Student: The target is a carrier domain-containing protein from Actinomycetes, possibly just one domain of it: MSDVLEQKIDGILKEVAELPESFEILGEQNLRSDLGIDSLSMIDLVMHVENKLDINIDEESVGNFATVADLQRHVRELVANPVS

The starting design is a 92-residue minibinder: SPATPKDVEDFFEAVWNLKLQVKHARTSGEAERAIRDIDRLYEKVKNVEVGDSEYVRYQLERIVKVLEFNRQFAEKRLAKLREKERRERENN

Modelled complex:
């Protein structure tokens, strides 16, 4: 279950960051410094993730995403605990 | 006067707010408004004076592309809302 979710998130990361499919996404990688995701790309990333996974990511939470693992953890929590 | 890095930051914020407007549209009318607001910002960005800054030029090009994507998403949202509203009328 979490491996499939992480594969979806990694795919979106590669698409938004314009990375090749062969690029290995690792949890410790920094979204900005390692993947080149700046403020505008972060907007794009959030839009794709929300649309693909049908979830709501609060604006305040986005400010806390430093690494791939931070993003993956937050998305996993939202999928496991949908807001009623 | 030419656009500045501060203008780029203001455009980033406007793009984010339009994303939220599309996300929170609950009626086809609200989605249509969001599309008009996206088109207005798109025209504003395309018509801003660009000086000698490579940074500003590059960022404005990226903003245009994100607005185009946001517009496509908003059109899909609008179509979904119109279909929902049509079905609701048929159930009455």
């Amino acid at each position: 279950m979490s491996d499939v979710l992480e594969q979806k998130i990694d795919g979106i990361l590669k698409e938004v960051a314009e990375l090749p499919e062969s690029f290995e996404i690792l949890g410790e990688q920094n979204l900005r410094s390692d993947l080149g995701i700046d403020s505008l790309s972060m907007i794009d990333l959030v839009m794709h993730v929300e649309n693909k996974l049908d979830i709501n990511i609060d604006e305040e939470s986005v400010g806390n995403f430093a690494t791939v693992a931070d993003l993956q953890r937050h998305v996993r929590e939202l999928v496991a605990n949908p807001v009623s | 006067s030419p656009a500045t890095p501060k203008d780029v930051e203001d455009f980033f914020e406007a793009v984010w707010n339009l994303k939220l407007q599309v996300k929170h549209a609950r009626t086809s009318g609200e989605a249509e408004r969001a599309i008009r607001d996206i088109d207005r910002l798109y025209e504003k960005v395309k018509n801003v004076e660009v000086g000698d800054s490579e940074y500003v030029r590059y960022q404005l090009e990226r903003i245009v592309k994100v607005l185009e994507f946001n517009r496509q998403f908003a059109e899909k949202r609008l179509a979904k809302l119109r279909e929902k509203e049509r079905r609701e009328r048929e159930n009455n």

How does it sit on the target?

Tutor: Every structure here is predicted, and every binding outcome is inferred from those structures, not measured. Binder helices 1 and 3 form the interface. In helix 1, F12 rests on target L40, W16 on I43 and E59, and K19 on V46 and M47, while K19 and K23 form salt bridges with target E50. In helix 3, R62 pairs with target D38, and F69 and N70 lie against target M47.

Student: Binder R62 also touches target L40 and hydrogen-bonds to S41. Good or bad for binding: R to K at position 62?

Tutor: Bad, by prediction. The mutant has no reliable placement. Lysine keeps the charge, so arginine's broad guanidinium group may be needed to engage target D38 and S41 together. The starting design remains the current lead.

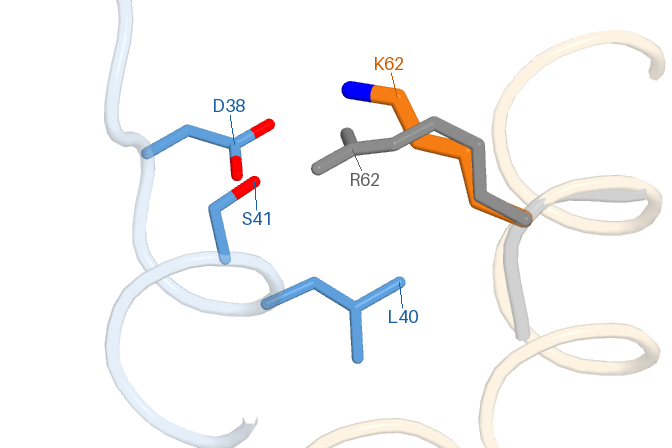
R to K at position 62, overlaid on the earlier pose, with the old side chain gray, the new orange, and target D38, L40 and S41 blue. In every panel, a dashed line is a polar contact in that particular model; the text goes by what most predictions agree on, which may be fewer bonds.

Student: Binder W16 touches target I43 and E59, while H24 has no stable contact. In what direction, if any, would W to Y at position 16 and H to K at position 24 move binding?

Tutor: Upward, the models suggest. Y16 keeps the I43 contact, and K24 has no stable partner. The smaller ring may fit better, though neither substitution is tested alone. Both enter the current lead.

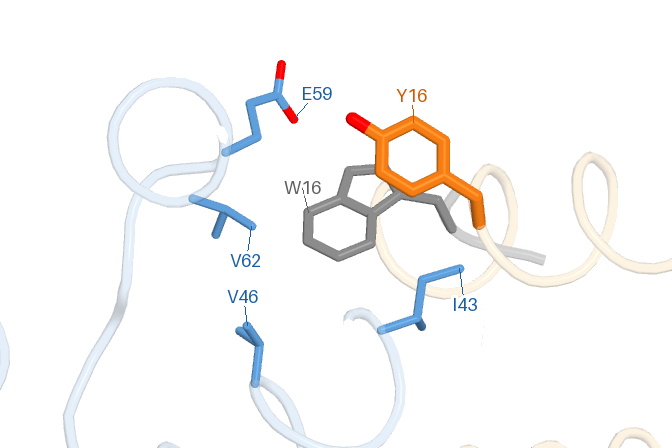
W to Y at position 16, near target I43, V46 and E59.

Student: Binder F73 lies against target N51. Your verdict on F to R at position 73: tighter, looser or the same?

Tutor: Predicted to be far looser, with no dependable pose. A charged group probably suits the surface near nonpolar target M47 poorly.

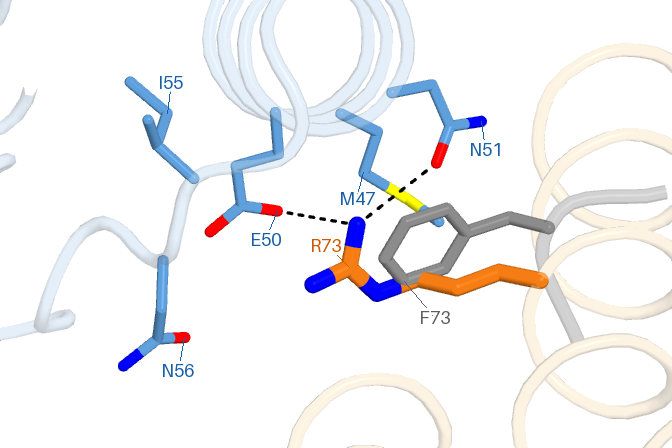
F to R at position 73, near target M47, E50 and N51.

Student: From that same phenylalanine on target N51, what is the expected outcome of F to I at position 73?

Tutor: Probably much improved binding. I73 settles on target M47, and a compact, branched hydrocarbon against methionine plausibly makes a better match than a ring against a polar amide. I73 joins the current lead.

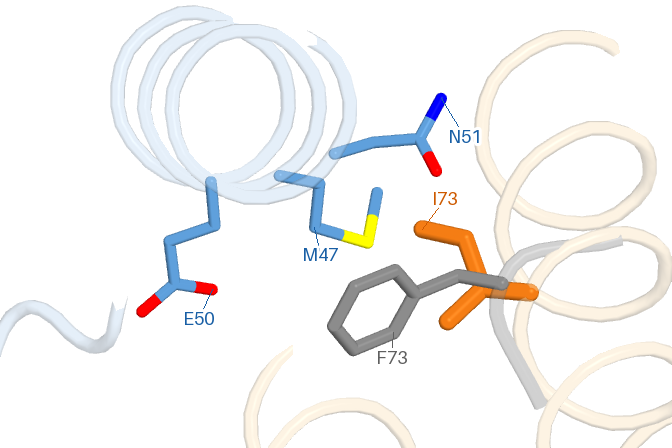
F to I at position 73, near target M47, E50 and N51.

Student: Binder L20 touches target E59, and binder N70 touches M47. Binder K23 pairs with target E50 and E59 and hydrogen-bonds to N56 and the I57 backbone. Is complex formation favoured or disfavoured by L to Y at position 20, K to R at position 23 and N to Y at position 70?

Tutor: Strongly disfavoured in the prediction. Y70 still reaches M47, but Y20 has no stable contact, and R23 turns to target D54 and the I55 backbone. Losing the lysine's network may be costly, though the three effects cannot be separated.

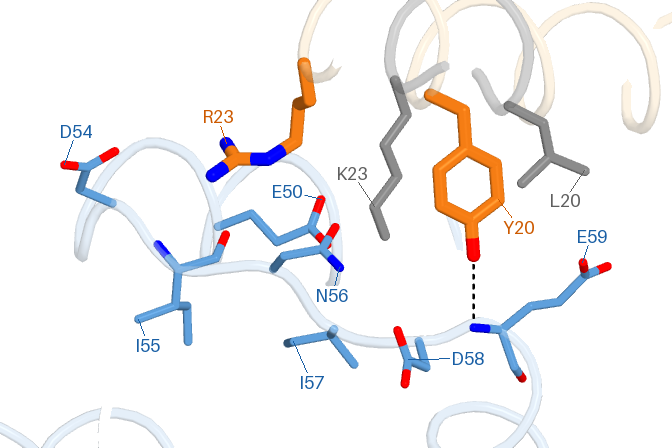
K to R at position 23 and L to Y at position 20, near target E50, D54, I55 and E59.

Student: Binder K19 now lies along target I43, V46 and M47 and pairs with E59. Binder Y58 grazes target E18, and R62 holds D38, L40 and S41. Do K to R at position 19, Y to R at position 58 and R to L at position 62 make a better or worse binder?

Tutor: A far worse one, as modelled. R19 pairs with target E50 and E59 but leaves I43 and V46, while R58 still only grazes E18. L62 touches target L40, S41 and D44 but cannot make arginine's polar bonds, one likely cost among several.

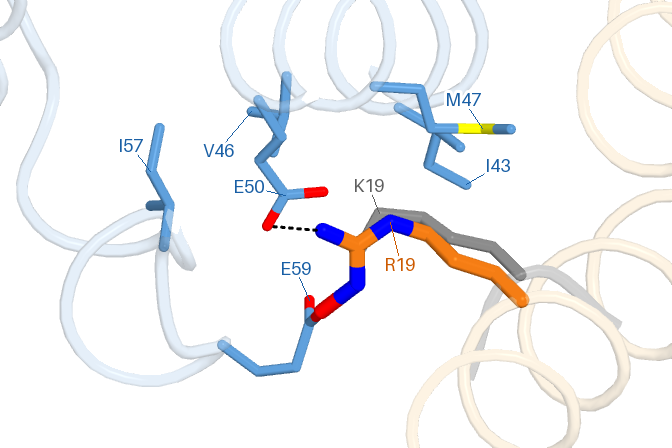
K to R at position 19, near target I43, V46, M47, E50 and E59.

Student: Binder F12 rests on target L40. Good or bad for binding: F to S at position 12?

Tutor: Predicted to be bad. S12 only brushes target L40 and I43, and binder K19 loses its I43 contact. Serine is probably too small and polar to cover this hydrophobic patch.

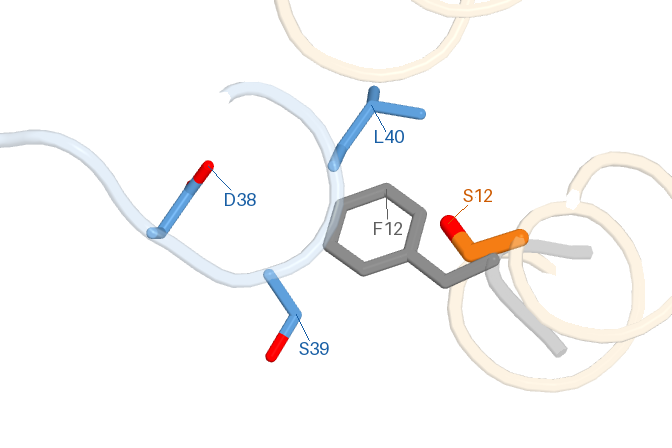
F to S at position 12, near target D38, S39 and L40.

Student: Binder Y16 now touches target I43 and E59, binder Q59 has no stable partner, and R62 holds target D38, L40 and S41. Which way, if any, would binding move with Y to F at position 16, Q to L at position 59 and R to Y at position 62?

Tutor: Sharply downward, by prediction, with no trustworthy pose to inspect. Tyrosine cannot form the salt bridge to target D38, which may matter, but the other substitutions could contribute.

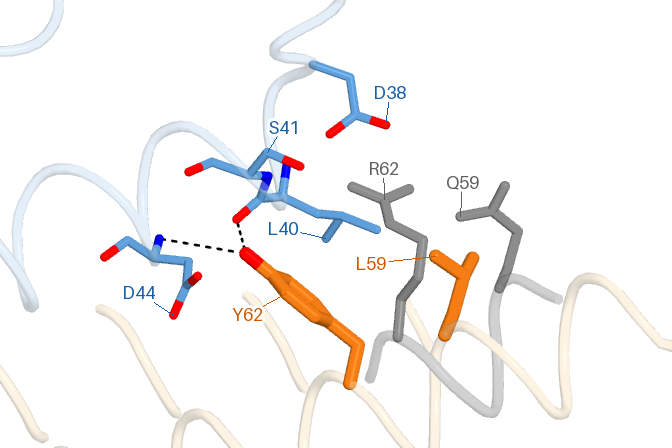
R to Y at position 62 and Q to L at position 59, near target D38, L40, S41 and D44.

Student: Binder F69 covers target M47, H48 and N51. Tighter, looser or the same with F to Q at position 69?

Tutor: Far looser in the model. Q69 holds no stable contact and the binder shifts, with its Y16 and K19 moving onto target L40, and K19 leaving V46 and M47. The ring therefore seems to anchor the pose.

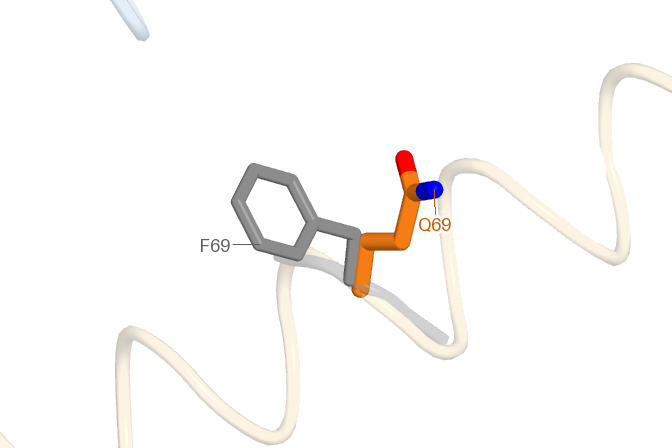
F to Q at position 69, with the old binder overlaid on the new pose and no target residue near enough to draw.

Student: Binder F12 rests on target L40, while binder Y42 and E43, in helix 2, have no stable target contacts. What outcome is expected from F to I at position 12, Y to I at position 42 and E to S at position 43?

Tutor: Probably improved binding. I12 keeps target L40 and binder I63 now reaches it too, although K19 loses target I43. Positions 42 and 43 still have no stable partners. Packing around L40 may improve, but no single substitution can take the credit. All three enter the current lead.

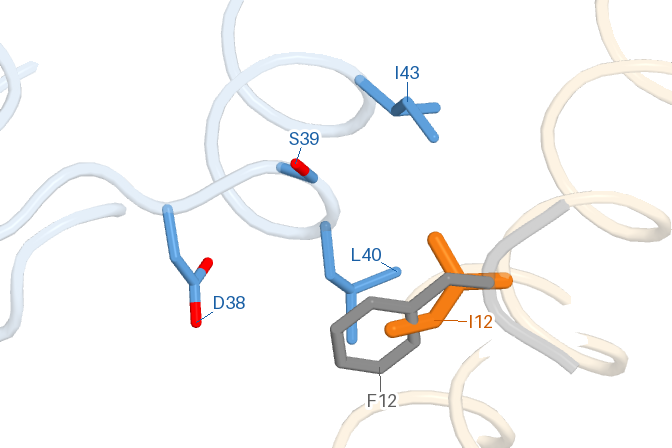
F to I at position 12, near target D38, S39, L40 and I43.

Student: Binder I12 touches target L40, K19 spans V46, M47 and E59, and R62 holds D38, L40 and S41. Is the complex favoured or disfavoured by I to V at position 12, K to L at position 19 and R to K at position 62?

Tutor: Heavily disfavoured, as computed. V12 keeps L40, but L19 moves to target I43 and D44, and K62 retains only the S41 hydrogen bond. The lost salt bridges to target D38 and E59 probably contribute.

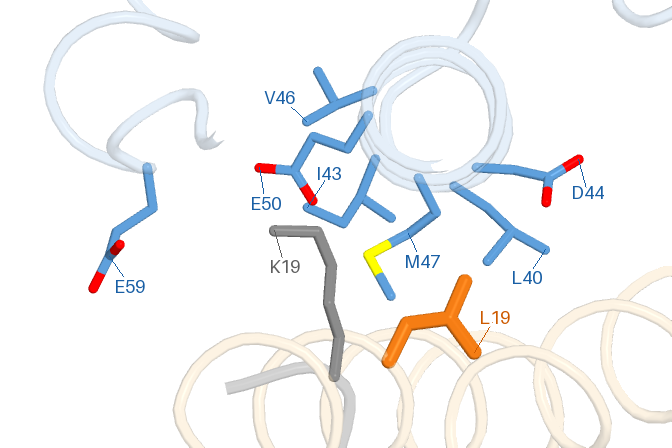
K to L at position 19, near target I43, D44, V46, M47 and E59.

Student: Binder K76, in helix 3, hydrogen-bonds to target N51. Could you assess whether K to T at position 76 gives a better or worse binder?

Tutor: Neither; predicted binding stays comparable. T76 loses the bond, while binder I73 gains contact with N51. The bond appears dispensable, or its loss is offset. The current lead keeps K76.

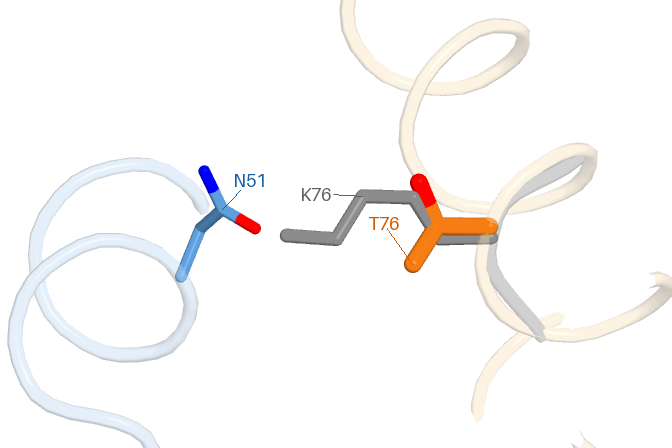
K to T at position 76, near target N51.

Student: Binder L20 touches target E59, I63 touches L40, and F69 covers M47, H48 and N51. Good or bad: L to R at position 20, I to F at position 63 and F to V at position 69?

Tutor: Very bad for predicted binding. R20 pairs with target E59, but binder K19 and K23 both lose that partner. F63 keeps L40, and V69 no longer reaches N51. The new salt bridge may merely displace others, and valine covers less surface, though neither effect is isolated.

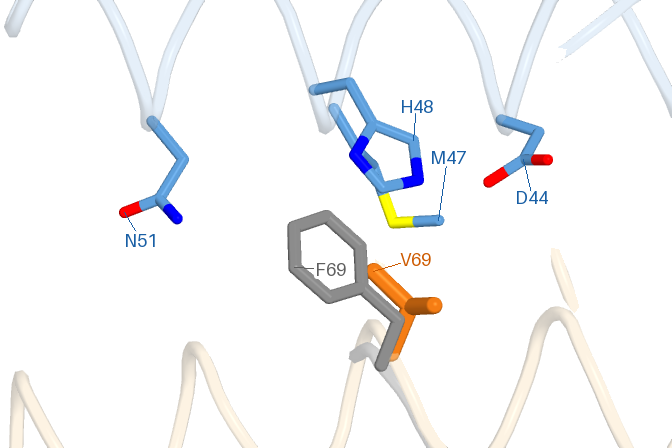
F to V at position 69, near target M47, H48 and N51.

Student: Binder V15 brushes target L40 and I43, and K23 links E50, N56, I57 and E59. In what direction would V to E at position 15 and K to R at position 23 move binding?

Tutor: Steeply downward, the prediction says, and no reliable pose emerges. Glutamate would put a charge beside a hydrophobic patch on an acidic target, and arginine may not fit the lysine's site. Either could be responsible.

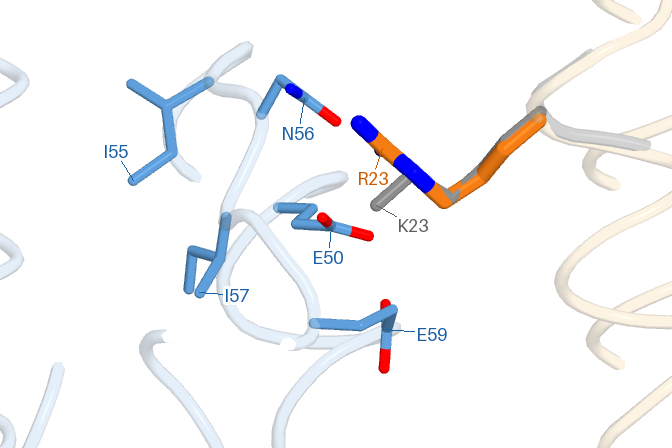
K to R at position 23, overlaid on the earlier pose, near target E50, N56, I57 and E59.

Student: Binder F69 covers target M47, H48 and N51, and I73 shares M47. What is your verdict on F to H at position 69 with I to L at position 73?

Tutor: Much looser, as modelled. H69 keeps H48 and hydrogen-bonds to target D44 but leaves M47 and N51, while L73 touches M47, H48 and N51. Leucine's wider reach may not make up for a smaller, more polar ring at 69, and could itself be unhelpful.

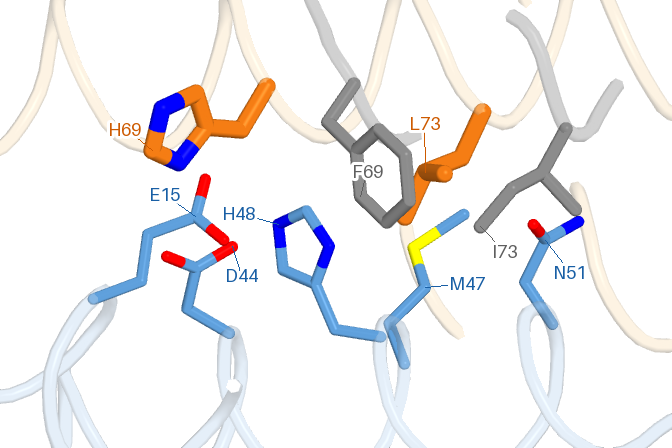
F to H at position 69 and I to L at position 73, near target D44, M47, H48 and N51.

Student: Binder I42 has no stable target contact, and F69 covers that same patch. What should we expect from I to L at position 42 and F to Y at position 69?

Tutor: Probably unchanged binding. Y69 preserves the packing on target M47, H48 and N51 and adds a hydrogen bond to N51, while L42 gains no partner. The six-membered ring seems to be what counts. Neither substitution is carried forward.

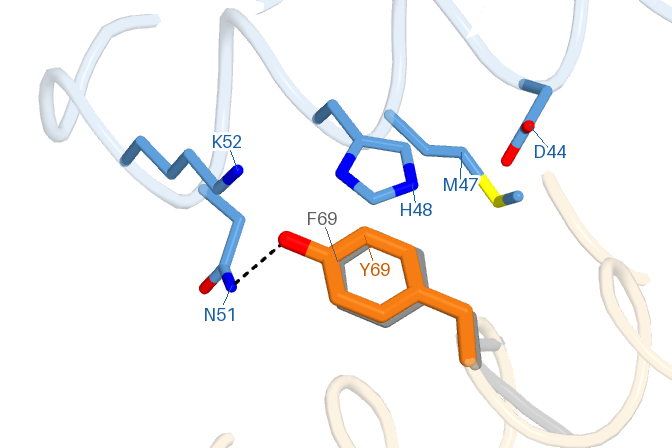
F to Y at position 69, near target M47, H48 and N51.

Student: Binder I63 sits against target L40. Does I to W at position 63 favour or disfavour the complex?

Tutor: It is predicted to disfavour it strongly, leaving no credible placement. Tryptophan is probably too bulky where binder I12, R62 and V66 already surround L40.

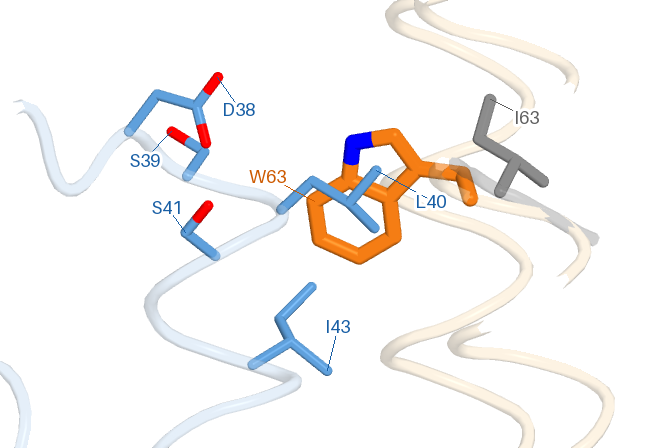
I to W at position 63, overlaid on the earlier pose, near target D38, L40 and I43.

Student: Binder I12 touches target L40, K23 links E50, N56, I57 and E59, and Y58 now hydrogen-bonds to E18. Is the binder better or worse with I to R at position 12, K to Q at position 23 and Y to L at position 58?

Tutor: Far worse, by prediction. R12 keeps L40 and pairs with target D38, but L58 loses E18. Q23 hydrogen-bonds to target E50 and N56, yet being neutral it cannot replace the salt bridges. These losses together probably outweigh the gain.

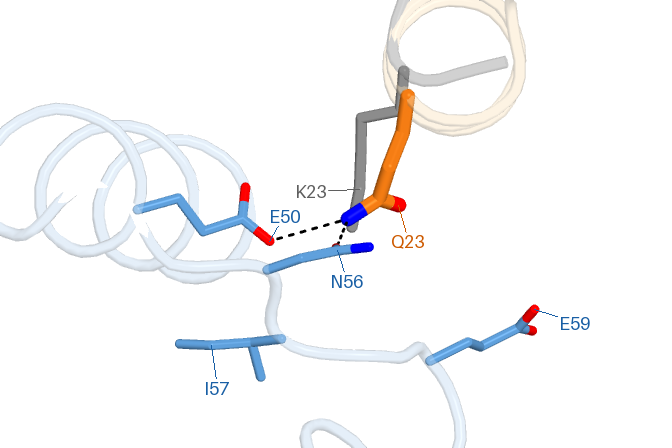
K to Q at position 23, near target E50, N56, I57 and E59.

Student: Which design comes out best overall?

Tutor: The current lead, predicted to bind far better than the start. It carries Y16, K24, I73, I12, I42 and S43: SPATPKDVEDFIEAVYNLKLQVKKARTSGEAERAIRDIDRLISKVKNVEVGDSEYVRYQLERIVKVLEFNRQIAEKRLAKLREKERRERENN

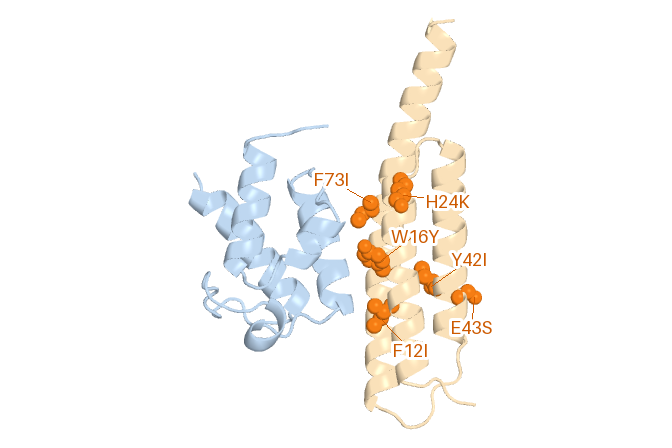
The whole final complex, with the target pale blue, the binder pale orange, and side chains that differ from the start as orange spheres.

Student: So what does this target want from a binder?

Tutor: The predictions favour a closely fitted hydrophobic centre flanked by positive charges. Target L40 suits nonpolar side chains such as binder I12, I63 and V66, and target I43 takes binder Y16. The patch around target M47, H48 and N51 favours phenylalanine or tyrosine at binder position 69 and isoleucine at 73. On one flank, binder R62 engages target D38 and S41. On the other, binder K19 and K23 meet the acidic region of target E50 and E59, though the evidence for those lysines comes from combined substitutions. Binder position 76 tolerates threonine.

The predictions argue against serine at binder position 12, tryptophan at 63, glutamine at 69 and arginine at 73. They also discourage treating lysine and arginine as interchangeable, since the shape of a charged side chain appears to matter along with its charge.